# Side-chain substitutions in a minibinder against Cmr5

The target was the CRISPR type III-B/RAMP module-associated protein Cmr5 from Thermogemmatispora.

Target sequence: MIEEKQPARRLLEQERGKFAWNCIQEIKKLPSAELQAEYRTRALTFNQMVQINGLGATLGFLKAKATKEQKGGQEQQVLSAYGYLLQHLTNWMHQRGFVANEDQKFDALLSWVLEEADREEYRRATTECLAFGDWLRRFAEAELSKEDSQQATGPGQQGGRE

Starting binder: MSEKEKRRKKLSKKIMAKFIRIRIKALKKAKDPDKFMKKVAKNDKFKEIKEKLEKIAKSKEVNEEKEKEAEKLHDELWDVLSKIAKE

Predicted complex (target, then binder):
């Protein structure tokens, strides 16, 4: 009888990649080309923001721009691209066991950073967000279009995107 | 973990959380977040404040003088970042 011990070797990188892929596919399904392009920009710059400003400030920035107030004085829970990115980070970090998210709040990761994390947990969370962010960056670049590659008024030169 | 170490870690978390909250407040005022981040990264006073706060947060022994220093550094941080956000 042959026994293979493979489950403990399941690569965390594969799980990060699959989760990031699904996040990108969700964004592709959204009807707004502008939102998709803005999400691409946020995903492409996320790791640099974290490296320069730290995880907490980066998440705070995403939160500050995460929702839009609708005309008529009623705030809607319409997520911007910033809000979707914060939601995706939160959901991944919840799956990784850093953050409880029983109320399914899109910003629970920020709340956890501000209210629960100690310095070591914060360091580990930063490392994990950067690893996940690298997958988001790769898939966003491959799968989402820049705004200048959309149906432009006049066609420009072919190619020239990252 | 000793009770003294638990108190030190709690203070460290408080100092770090306030650092993050002040940065979020300033970021909310910025119209161009990428430009704000670049300006902050180049600002010598910000770098100095961050390093000093990190040193206090890492200190094994925290006293009233270090807590007062941290609060002064947080005030200076707000002044620096709010000016950058207005640019």
């Amino acid at each position: 009888m042959i026994e293979e011990k493979q489950p403990a070797r399941r690569l965390l990188e594969q799980e990060r990649g699959k989760f990031a892929w699904n996040c990108i596919q969700e964004i592709k399904k959204l009807p707004s080309a502008e939102l998709q392009a803005e999400y691409r920009t946020r995903a492409l710059t996320f790791n640099q923001m974290v490296q320069i400003n730290g995880l907490g400030a980066t998440l705070g920035f995403l939160k500050a721009k995460a929702t839009k107030e609708q005309k008529g004085g009623q705030e809607q829970q319409v997520l911007s691209a910033y809000g979707y990115l914060l939601q995706h980070l939160t959901n991944w970090m919840h799956q990784r066991g850093f953050v409880a998210n029983e109320d399914q709040k899109f910003d629970a990761l920020l709340s956890w950073v501000l209210e629960e994390a100690d310095r070591e947990e914060y360091r580990r969370a930063t490392t994990e967000c950067l690893a996940f962010g690298d997958w988001l960056r790769r898939f966003a670049e491959a799968e989402l279009s820049k705004e200048d590659s959309q149906q432009a008024t006049g066609p420009g030169q072919q190619g020239g995107r990252e | 973990m000793s009770e003294k170490e638990k108190r030190r870690k709690k203070l460290s978390k408080k100092i770090m959380a306030k650092f993050i909250r002040i940065r979020i407040k300033a970021l909310k005022k910025a119209k161009d977040p990428d430009k704000f981040m670049k300006k902050v990264a180049k600002n010598d006073k910000f770098k100095e404040i961050k390093e000093k706060l990190e040193k206090i947060a890492k200190s094994k022994e925290v006293n009233e003088e270090k807590e007062k220093e941290a609060e002064k550094l947080h005030d200076e941080l707000w002044d620096v970042l709010s000016k950058i956000a207005k640019e």

All structures and effects on binding described here are computed estimates that have not been tested experimentally.

## Asparagine in place of Arg21, methionine in place of Lys31

Once asparagine replaced the binder's Arg21 and methionine its Lys31, predicted affinity was lower than for the starting design. Arg21, in the first helix, had rested against the target's Leu114, while Lys31 sat in a loop with no consistent contact. The variant could not be placed reliably on the target. Asparagine may have been too short to cover Leu114, but the two substitutions could not be judged separately.

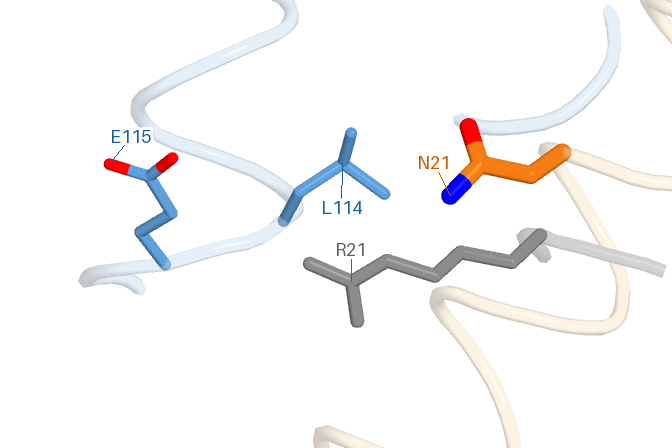
Asparagine in place of Arg21 near the target's Leu114 and Glu115, with the old side chain gray, the new one orange and target residues blue. Each close-up shows one of several predicted models, with close polar atoms joined by dashes; the discussion ignores those that don't recur across predictions.

## Tyrosine in place of Arg21, tryptophan in place of Ile24

The binder bearing tyrosine at 21 and tryptophan at 24 was predicted to stick far less well than the starting design, which remained the current lead. Ile24 had lain against the target's Gly60 and Leu110, one helical turn from the Arg21 contact with Leu114. No dependable binding geometry emerged. Two rigid rings may have been hard to accommodate together, though either could have been responsible.

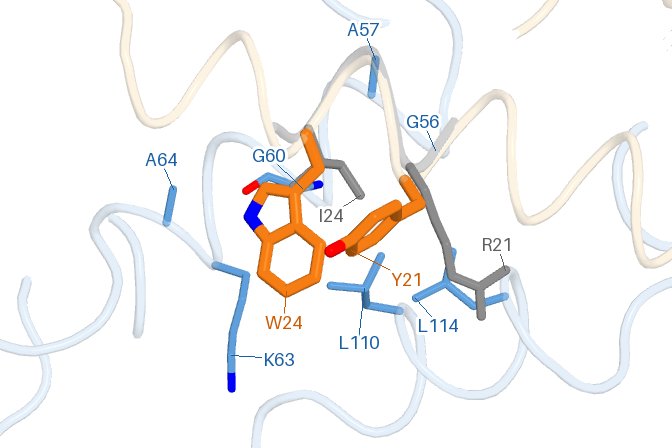
Tyrosine in place of Arg21 and tryptophan in place of Ile24, with the target's Gly60, Leu110 and Leu114.

## Threonine in place of Ile24

Putting threonine at binder position 24 sharply weakened predicted affinity, and the modeled placement was again uncertain. Threonine branches like isoleucine but is smaller and carries a hydroxyl. It probably made a poorer cover for the target's Gly60 and Leu110, neither of which has a side chain that can hydrogen-bond.

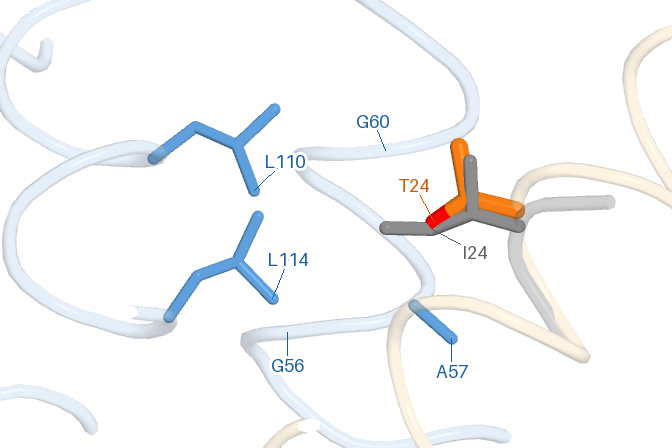
Threonine in place of Ile24, facing the target's Gly60 and Leu110.

## Glutamine in place of Met16

With glutamine at position 16 of the first helix, predicted affinity improved greatly, and this variant became the current lead. Met16 had only grazed the target's Arg119. Gln16 hydrogen-bonded to the backbone of the target's Ala117 and settled against its Tyr122.

Ala117 lies in a loop, where backbone groups are often free to accept a partner. Glutamine has roughly methionine's reach but ends in an amide, which likely let it satisfy that backbone while fitting beside the tyrosine ring.

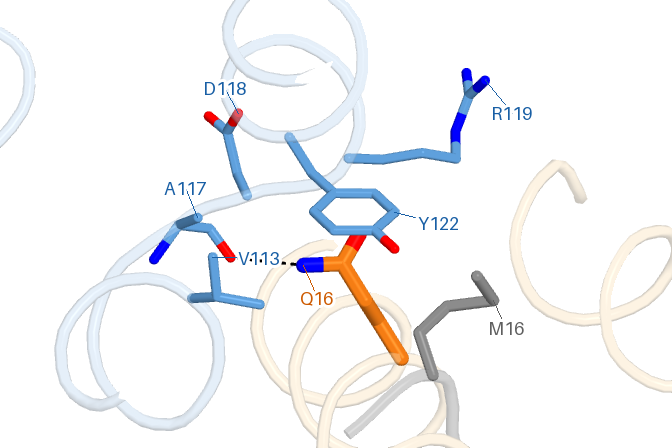
Glutamine in place of Met16, with the target's Ala117, Arg119 and Tyr122.

## Asparagine in place of Lys13

Once asparagine stood at binder position 13, affinity was expected to be much lower than for the current lead. Lys13 had hydrogen-bonded to the backbone of the target's Glu116 and stretched along Ala117 and Asp118. Asn13 still touched Asp118 but bonded to the Arg119 backbone instead.

The binder also lost the bond from Gln16 to the target's Ala117 and the contact of Lys58 with the target's Arg119. Lysine's length, and perhaps its charge beside these acidic residues, seemed to help hold the whole region in register.

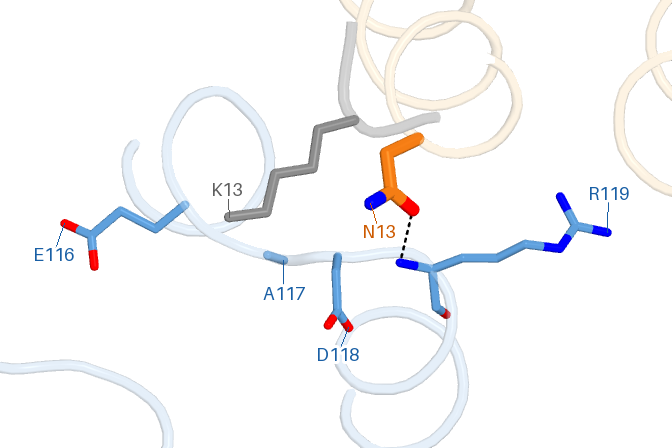
Asparagine in place of Lys13, beside target residues Glu116 through Arg119.

## Valine in place of Ile24

The binder carrying valine at 24 was predicted to hold the target far more weakly than the current lead. Val24 still met the target's Gly60, as Ile24 did, but binder Lys13 lost its contact with target Ala117, and binder Asp34 its contact with target Phe61.

Valine is nonpolar and just one carbon smaller than isoleucine, so polarity could not be the whole story at this position. A small change in fit may have shifted how the binder sat.

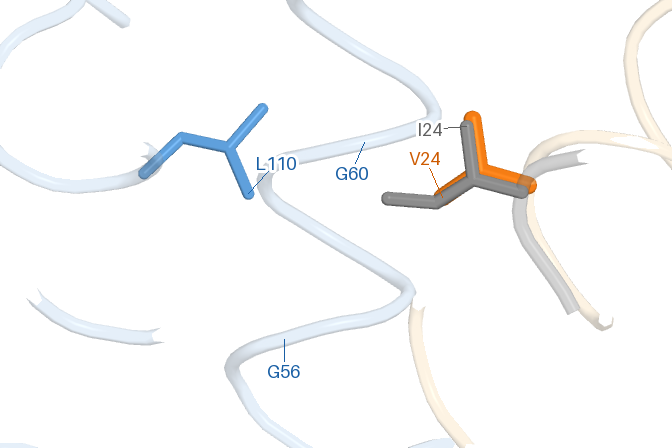
Valine in place of Ile24, with the target's Gly56, Gly60 and Leu110.

## Leucine in place of Gln16

Leucine at binder position 16 severely weakened predicted affinity. It stayed against the target's Tyr122 but could not hydrogen-bond to the Ala117 backbone. The binder's Ile20 also came away from Tyr122, and its Asp34 from the target's Phe61. Together with the methionine result, this suggested that a hydrophobic side chain alone was not enough here.

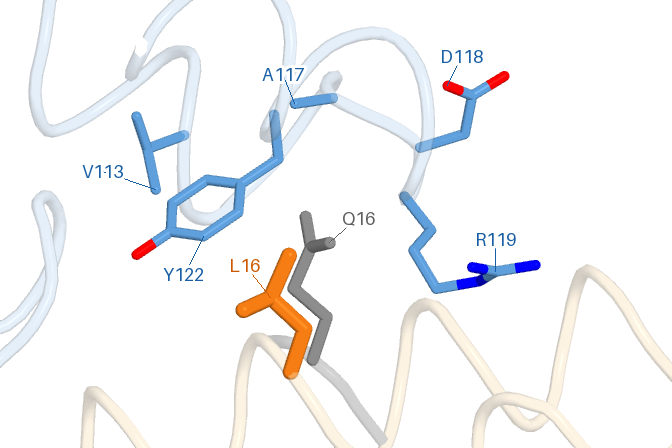
Leucine in place of Gln16, near the target's Ala117 and Tyr122.

## Phenylalanine in place of Gln16, tyrosine in place of Ile24

With phenylalanine at 16 and tyrosine at 24 in the binder, computed affinity worsened. Phe16 lay against the target's Arg119 and Tyr122, without the bond to Ala117. Tyr24 reached beyond Gly60 to the target's Lys63, Leu110 and Leu114, and binder Asp34 gained a salt bridge to target Lys65.

In exchange, the binder lost the contacts of Lys13 with target Ala117 and Ala17 with target Leu114, along with a hydrogen bond from Arg23 to target Asn53. The rings apparently added contact at the expense of the existing fit, though their individual effects were unresolved.

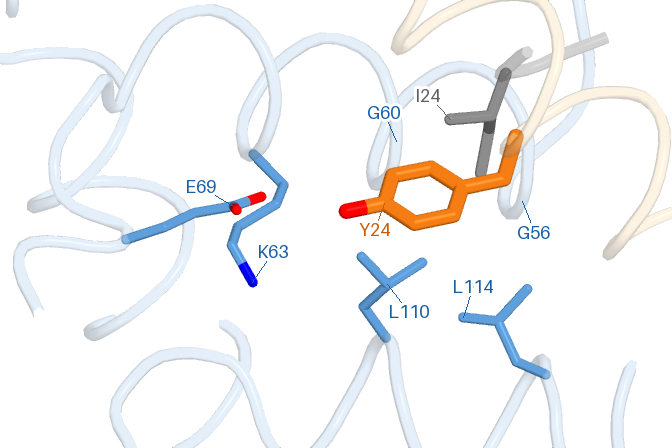
Tyrosine in place of Ile24, with the target's Gly60, Lys63, Leu110 and Leu114.

## Proline in place of Ile20

Once proline occupied binder position 20, predicted affinity was far lower, and the model gave no trustworthy placement. Ile20 had been nestled among the target's Gly56, Leu114 and Tyr122. Proline lacks the backbone NH that a helix needs, so it probably distorted the first helix as well as removing a central hydrophobic contact.

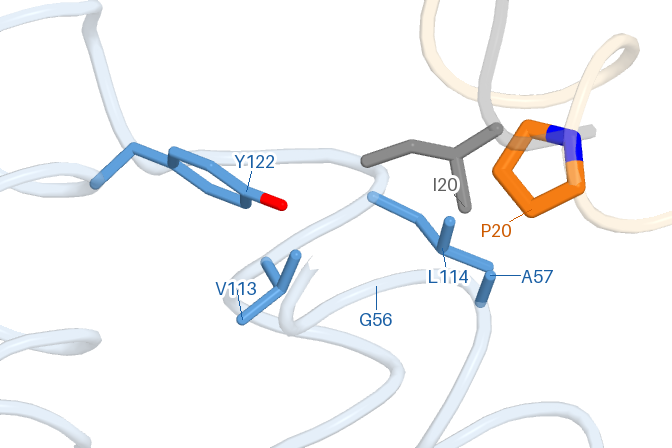
Proline in place of Ile20, facing the target's Gly56, Leu114 and Tyr122.

## Valine in place of Arg23, phenylalanine in place of Leu27

The binder bearing valine at 23 and phenylalanine at 27 was predicted to stick much worse than the current lead. Arg23 had hydrogen-bonded to both the side chain and backbone of the target's Asn53 while touching Ala57. Valine kept only the Ala57 contact. Phe27 retained leucine's contact with the target's Phe61 and extended to Ala64 and Lys65.

Elsewhere, binder Gln16 switched its backbone bond from target Ala117 to Val113, and binder Lys50 bonded to the backbone of target Ile52. The binder's Ile20 and Pro33 left the target's Tyr122 and Phe61, respectively. Losing the Asn53 bonds was a plausible cost, but the larger ring could also have displaced the binder.

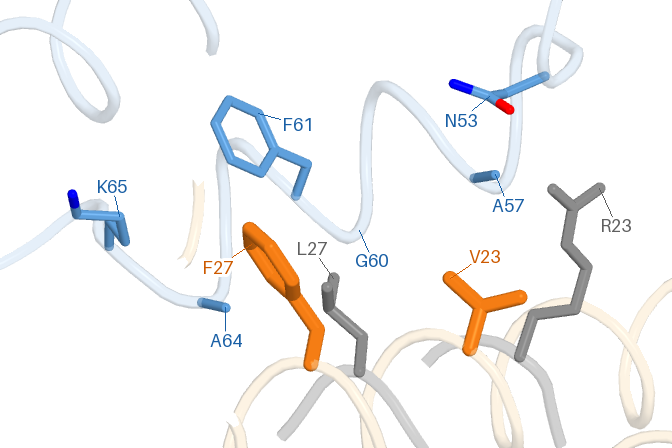
Valine in place of Arg23 and phenylalanine in place of Leu27, with the target's Asn53, Ala57, Phe61, Ala64 and Lys65.

## Serine in place of Ala41

Serine at position 41, in the binder's second helix, weakened predicted affinity. Both alanine and serine merely brushed the target's Ile52 and Asn53, and the added hydroxyl found no partner on the target. Binder Asp34 lost its contact with target Phe61, but the local contacts did not explain the decline.

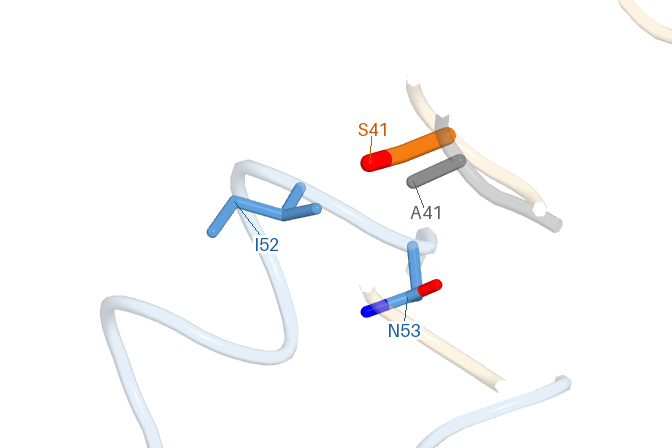
Serine in place of Ala41, near the target's Ile52 and Asn53.

## Arginine in place of Gln16

With arginine at binder position 16, computed affinity worsened greatly. Arg16 preserved the bond to the target's Ala117 backbone and the contact with Tyr122, and even added a bond to the Val113 backbone. As with leucine, however, binder Ile20 left target Tyr122 and binder Asp34 left target Phe61.

Hydrogen bonding alone was therefore insufficient. Glutamine probably suited the site because it made the bond at a size that left neighboring contacts intact. Arginine's charge near the target's Arg119 may also have been unwelcome.

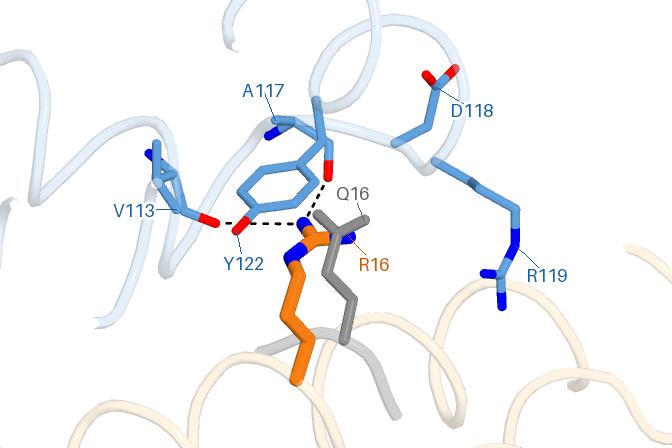
Arginine in place of Gln16, with the target's Val113, Ala117, Arg119 and Tyr122.

## Aspartate in place of Arg21, glutamate in place of Lys58

Once the binder had aspartate at 21 and glutamate at 58, affinity was expected to be lower. Asp21 scarcely reached the target's Leu114, which arginine had covered. In the third helix, Glu58 kept lysine's contact with the target's Arg119 and added a salt bridge to it. Binder Pro33 gained contact with target Lys65, while binder Lys13 lost target Ala117.

The new charge pair looked favorable, but any benefit may have been outweighed by the loss at position 21.

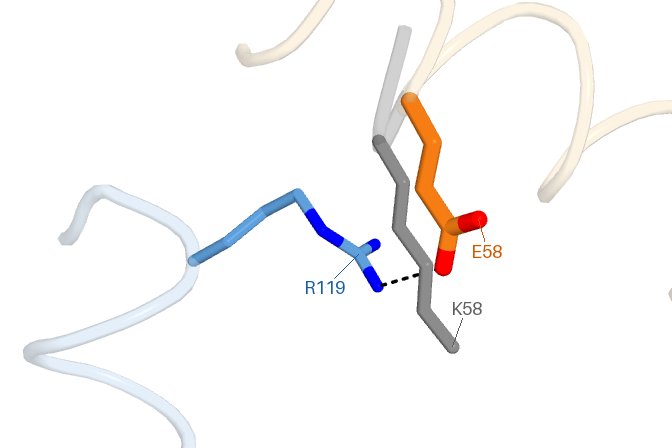
Glutamate in place of Lys58, beside the target's Arg119.

## Tyrosine in place of Asp34

The binder bearing tyrosine at 34, in its second helix, was predicted to bind less well than the current lead. Asp34 had rested against the target's Phe61, whereas Tyr34 lay against Met49 instead. The substitution also removed a negative charge near the target's Arg42, with which Asp34 had formed a salt bridge in the starting model. The new hydrophobic contact apparently did not compensate.

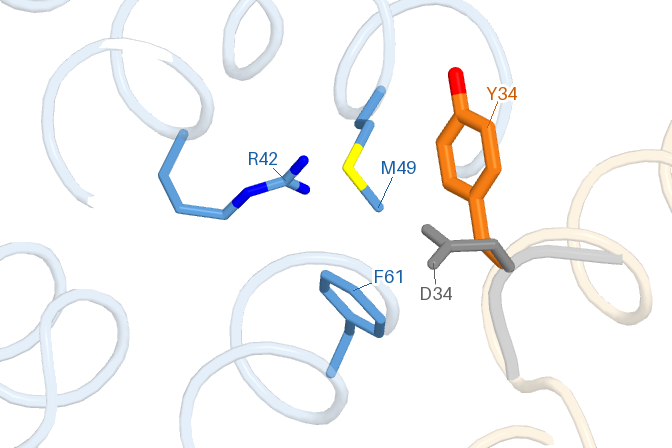
Tyrosine in place of Asp34, with the target's Arg42, Met49 and Phe61.

## Serine in place of Ala17, glutamate in place of Asp34

Serine at binder position 17 together with glutamate at 34 improved predicted affinity, and both joined Gln16 in the current lead. Ala17 had simply touched the target's Leu114, while Ser17 hydrogen-bonded to its backbone. Glu34 kept the contact with the target's Phe61 and also formed a salt bridge with Arg42.

Serine added a polar group with little bulk, and glutamate's extra carbon probably let it reach both partners at once. Neither was tested alone, so the gain belonged to the pair.

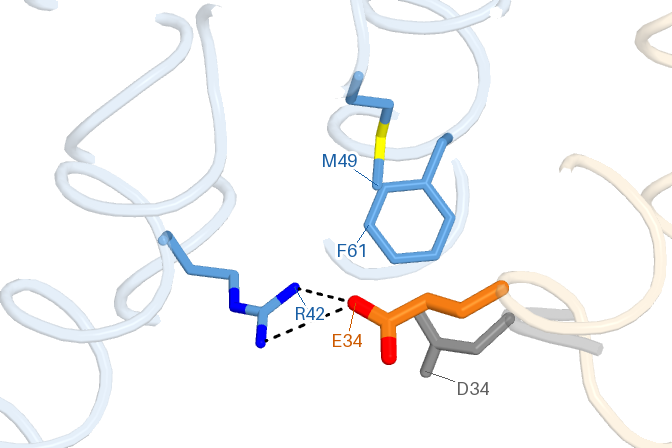
Glutamate in place of Asp34, with the target's Arg42, Met49 and Phe61.

## Methionine in place of Leu27

With methionine at position 27 of the first helix, predicted affinity improved, and this substitution was carried forward too. Leucine and methionine both lay against the target's Phe61, so no new partner accounted for the gain. The flexible, unbranched chain may have fitted the ring more closely, and sulfur often interacts favorably with aromatic rings.

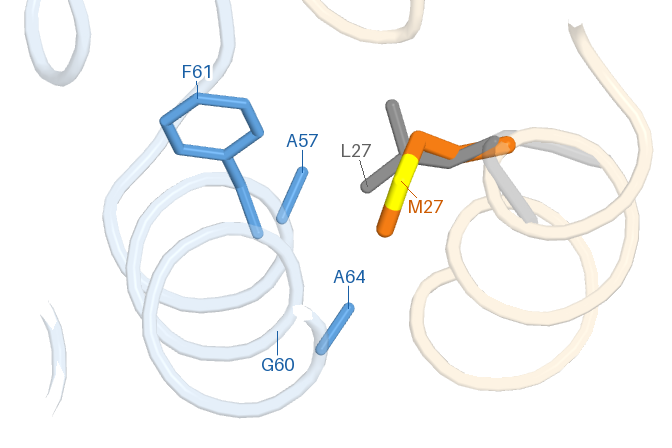
Methionine in place of Leu27, near the target's Ala57, Gly60, Phe61 and Ala64.

## Aspartate in place of Arg21

Once aspartate alone replaced the binder's Arg21, predicted affinity was much lower than for the current lead. Asp21 again made only glancing contact with the target's Leu114, and binder Ser17 lost its bond to that residue's backbone.

Arginine's long carbon chain probably supplied packing that aspartate could not, and a negative charge near the target's Glu115 may have added to the cost. This supported position 21 as the liability in the earlier pairing with Glu58, although the two variants came from different leads.

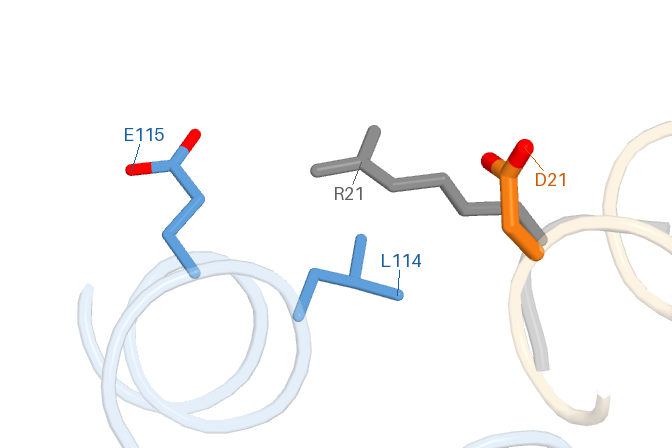
Aspartate in place of Arg21, beside the target's Leu114 and Glu115.

## Glycine in place of Ser12

The binder bearing glycine at 12 was predicted to stick about as well as the current lead, and the substitution was not kept. Ser12, in the first helix, had only skimmed the target's Arg119, and glycine made no lasting contact. This side chain seemed to contribute little.

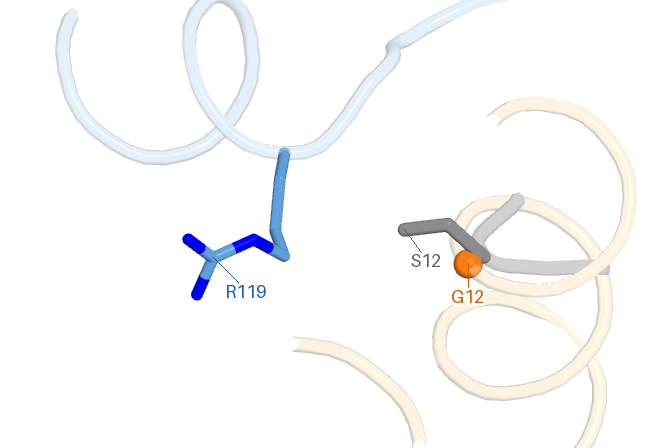
Glycine in place of Ser12, near the target's Arg119.

## What the predictions favored against Cmr5

The best design overall carried Gln16, Ser17, Met27 and Glu34. It had a confidently modeled interface and was predicted to bind far better than the starting design.

Final binder: MSEKEKRRKKLSKKIQSKFIRIRIKAMKKAKDPEKFMKKVAKNDKFKEIKEKLEKIAKSKEVNEEKEKEAEKLHDELWDVLSKIAKE

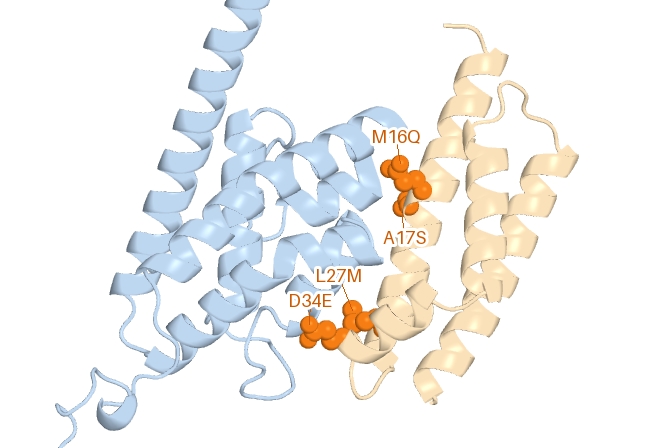
The whole final complex, with the target pale blue, the binder pale orange and the side chains that differ from the start as orange spheres.

The predictions favored a first helix that paired backbone hydrogen bonds with closely fitted hydrophobic contacts. Binder Lys13, Gln16 and Ser17 bonded to the backbones of target Glu116, Ala117 and Leu114, respectively, and binder Arg23 to that of target Asn53. Position 13 favored the long lysine over asparagine, and position 16 favored a medium-length neutral amide.

For packing, the models favored binder Ile20 against target Gly56, Leu114 and Tyr122, Ile24 over target Gly60, the long Arg21 across target Leu114, and the flexible Met27 on target Phe61. In the second helix, Pro33 and Met37 also met Phe61, with Met37 extending to target Met49, Asn53 and Ala57. An acidic side chain at 34, long enough to reach both Arg42 and Phe61, was favored in combination with Ser17.

The predictions argued against proline at 20, short side chains at 21, smaller residues at 24, leucine or arginine at 16, tyrosine at 34 and serine at 41. Every variant that added an aromatic ring to the first helix also fared worse, though always with another substitution present. New contacts generally failed to pay off when they displaced existing ones.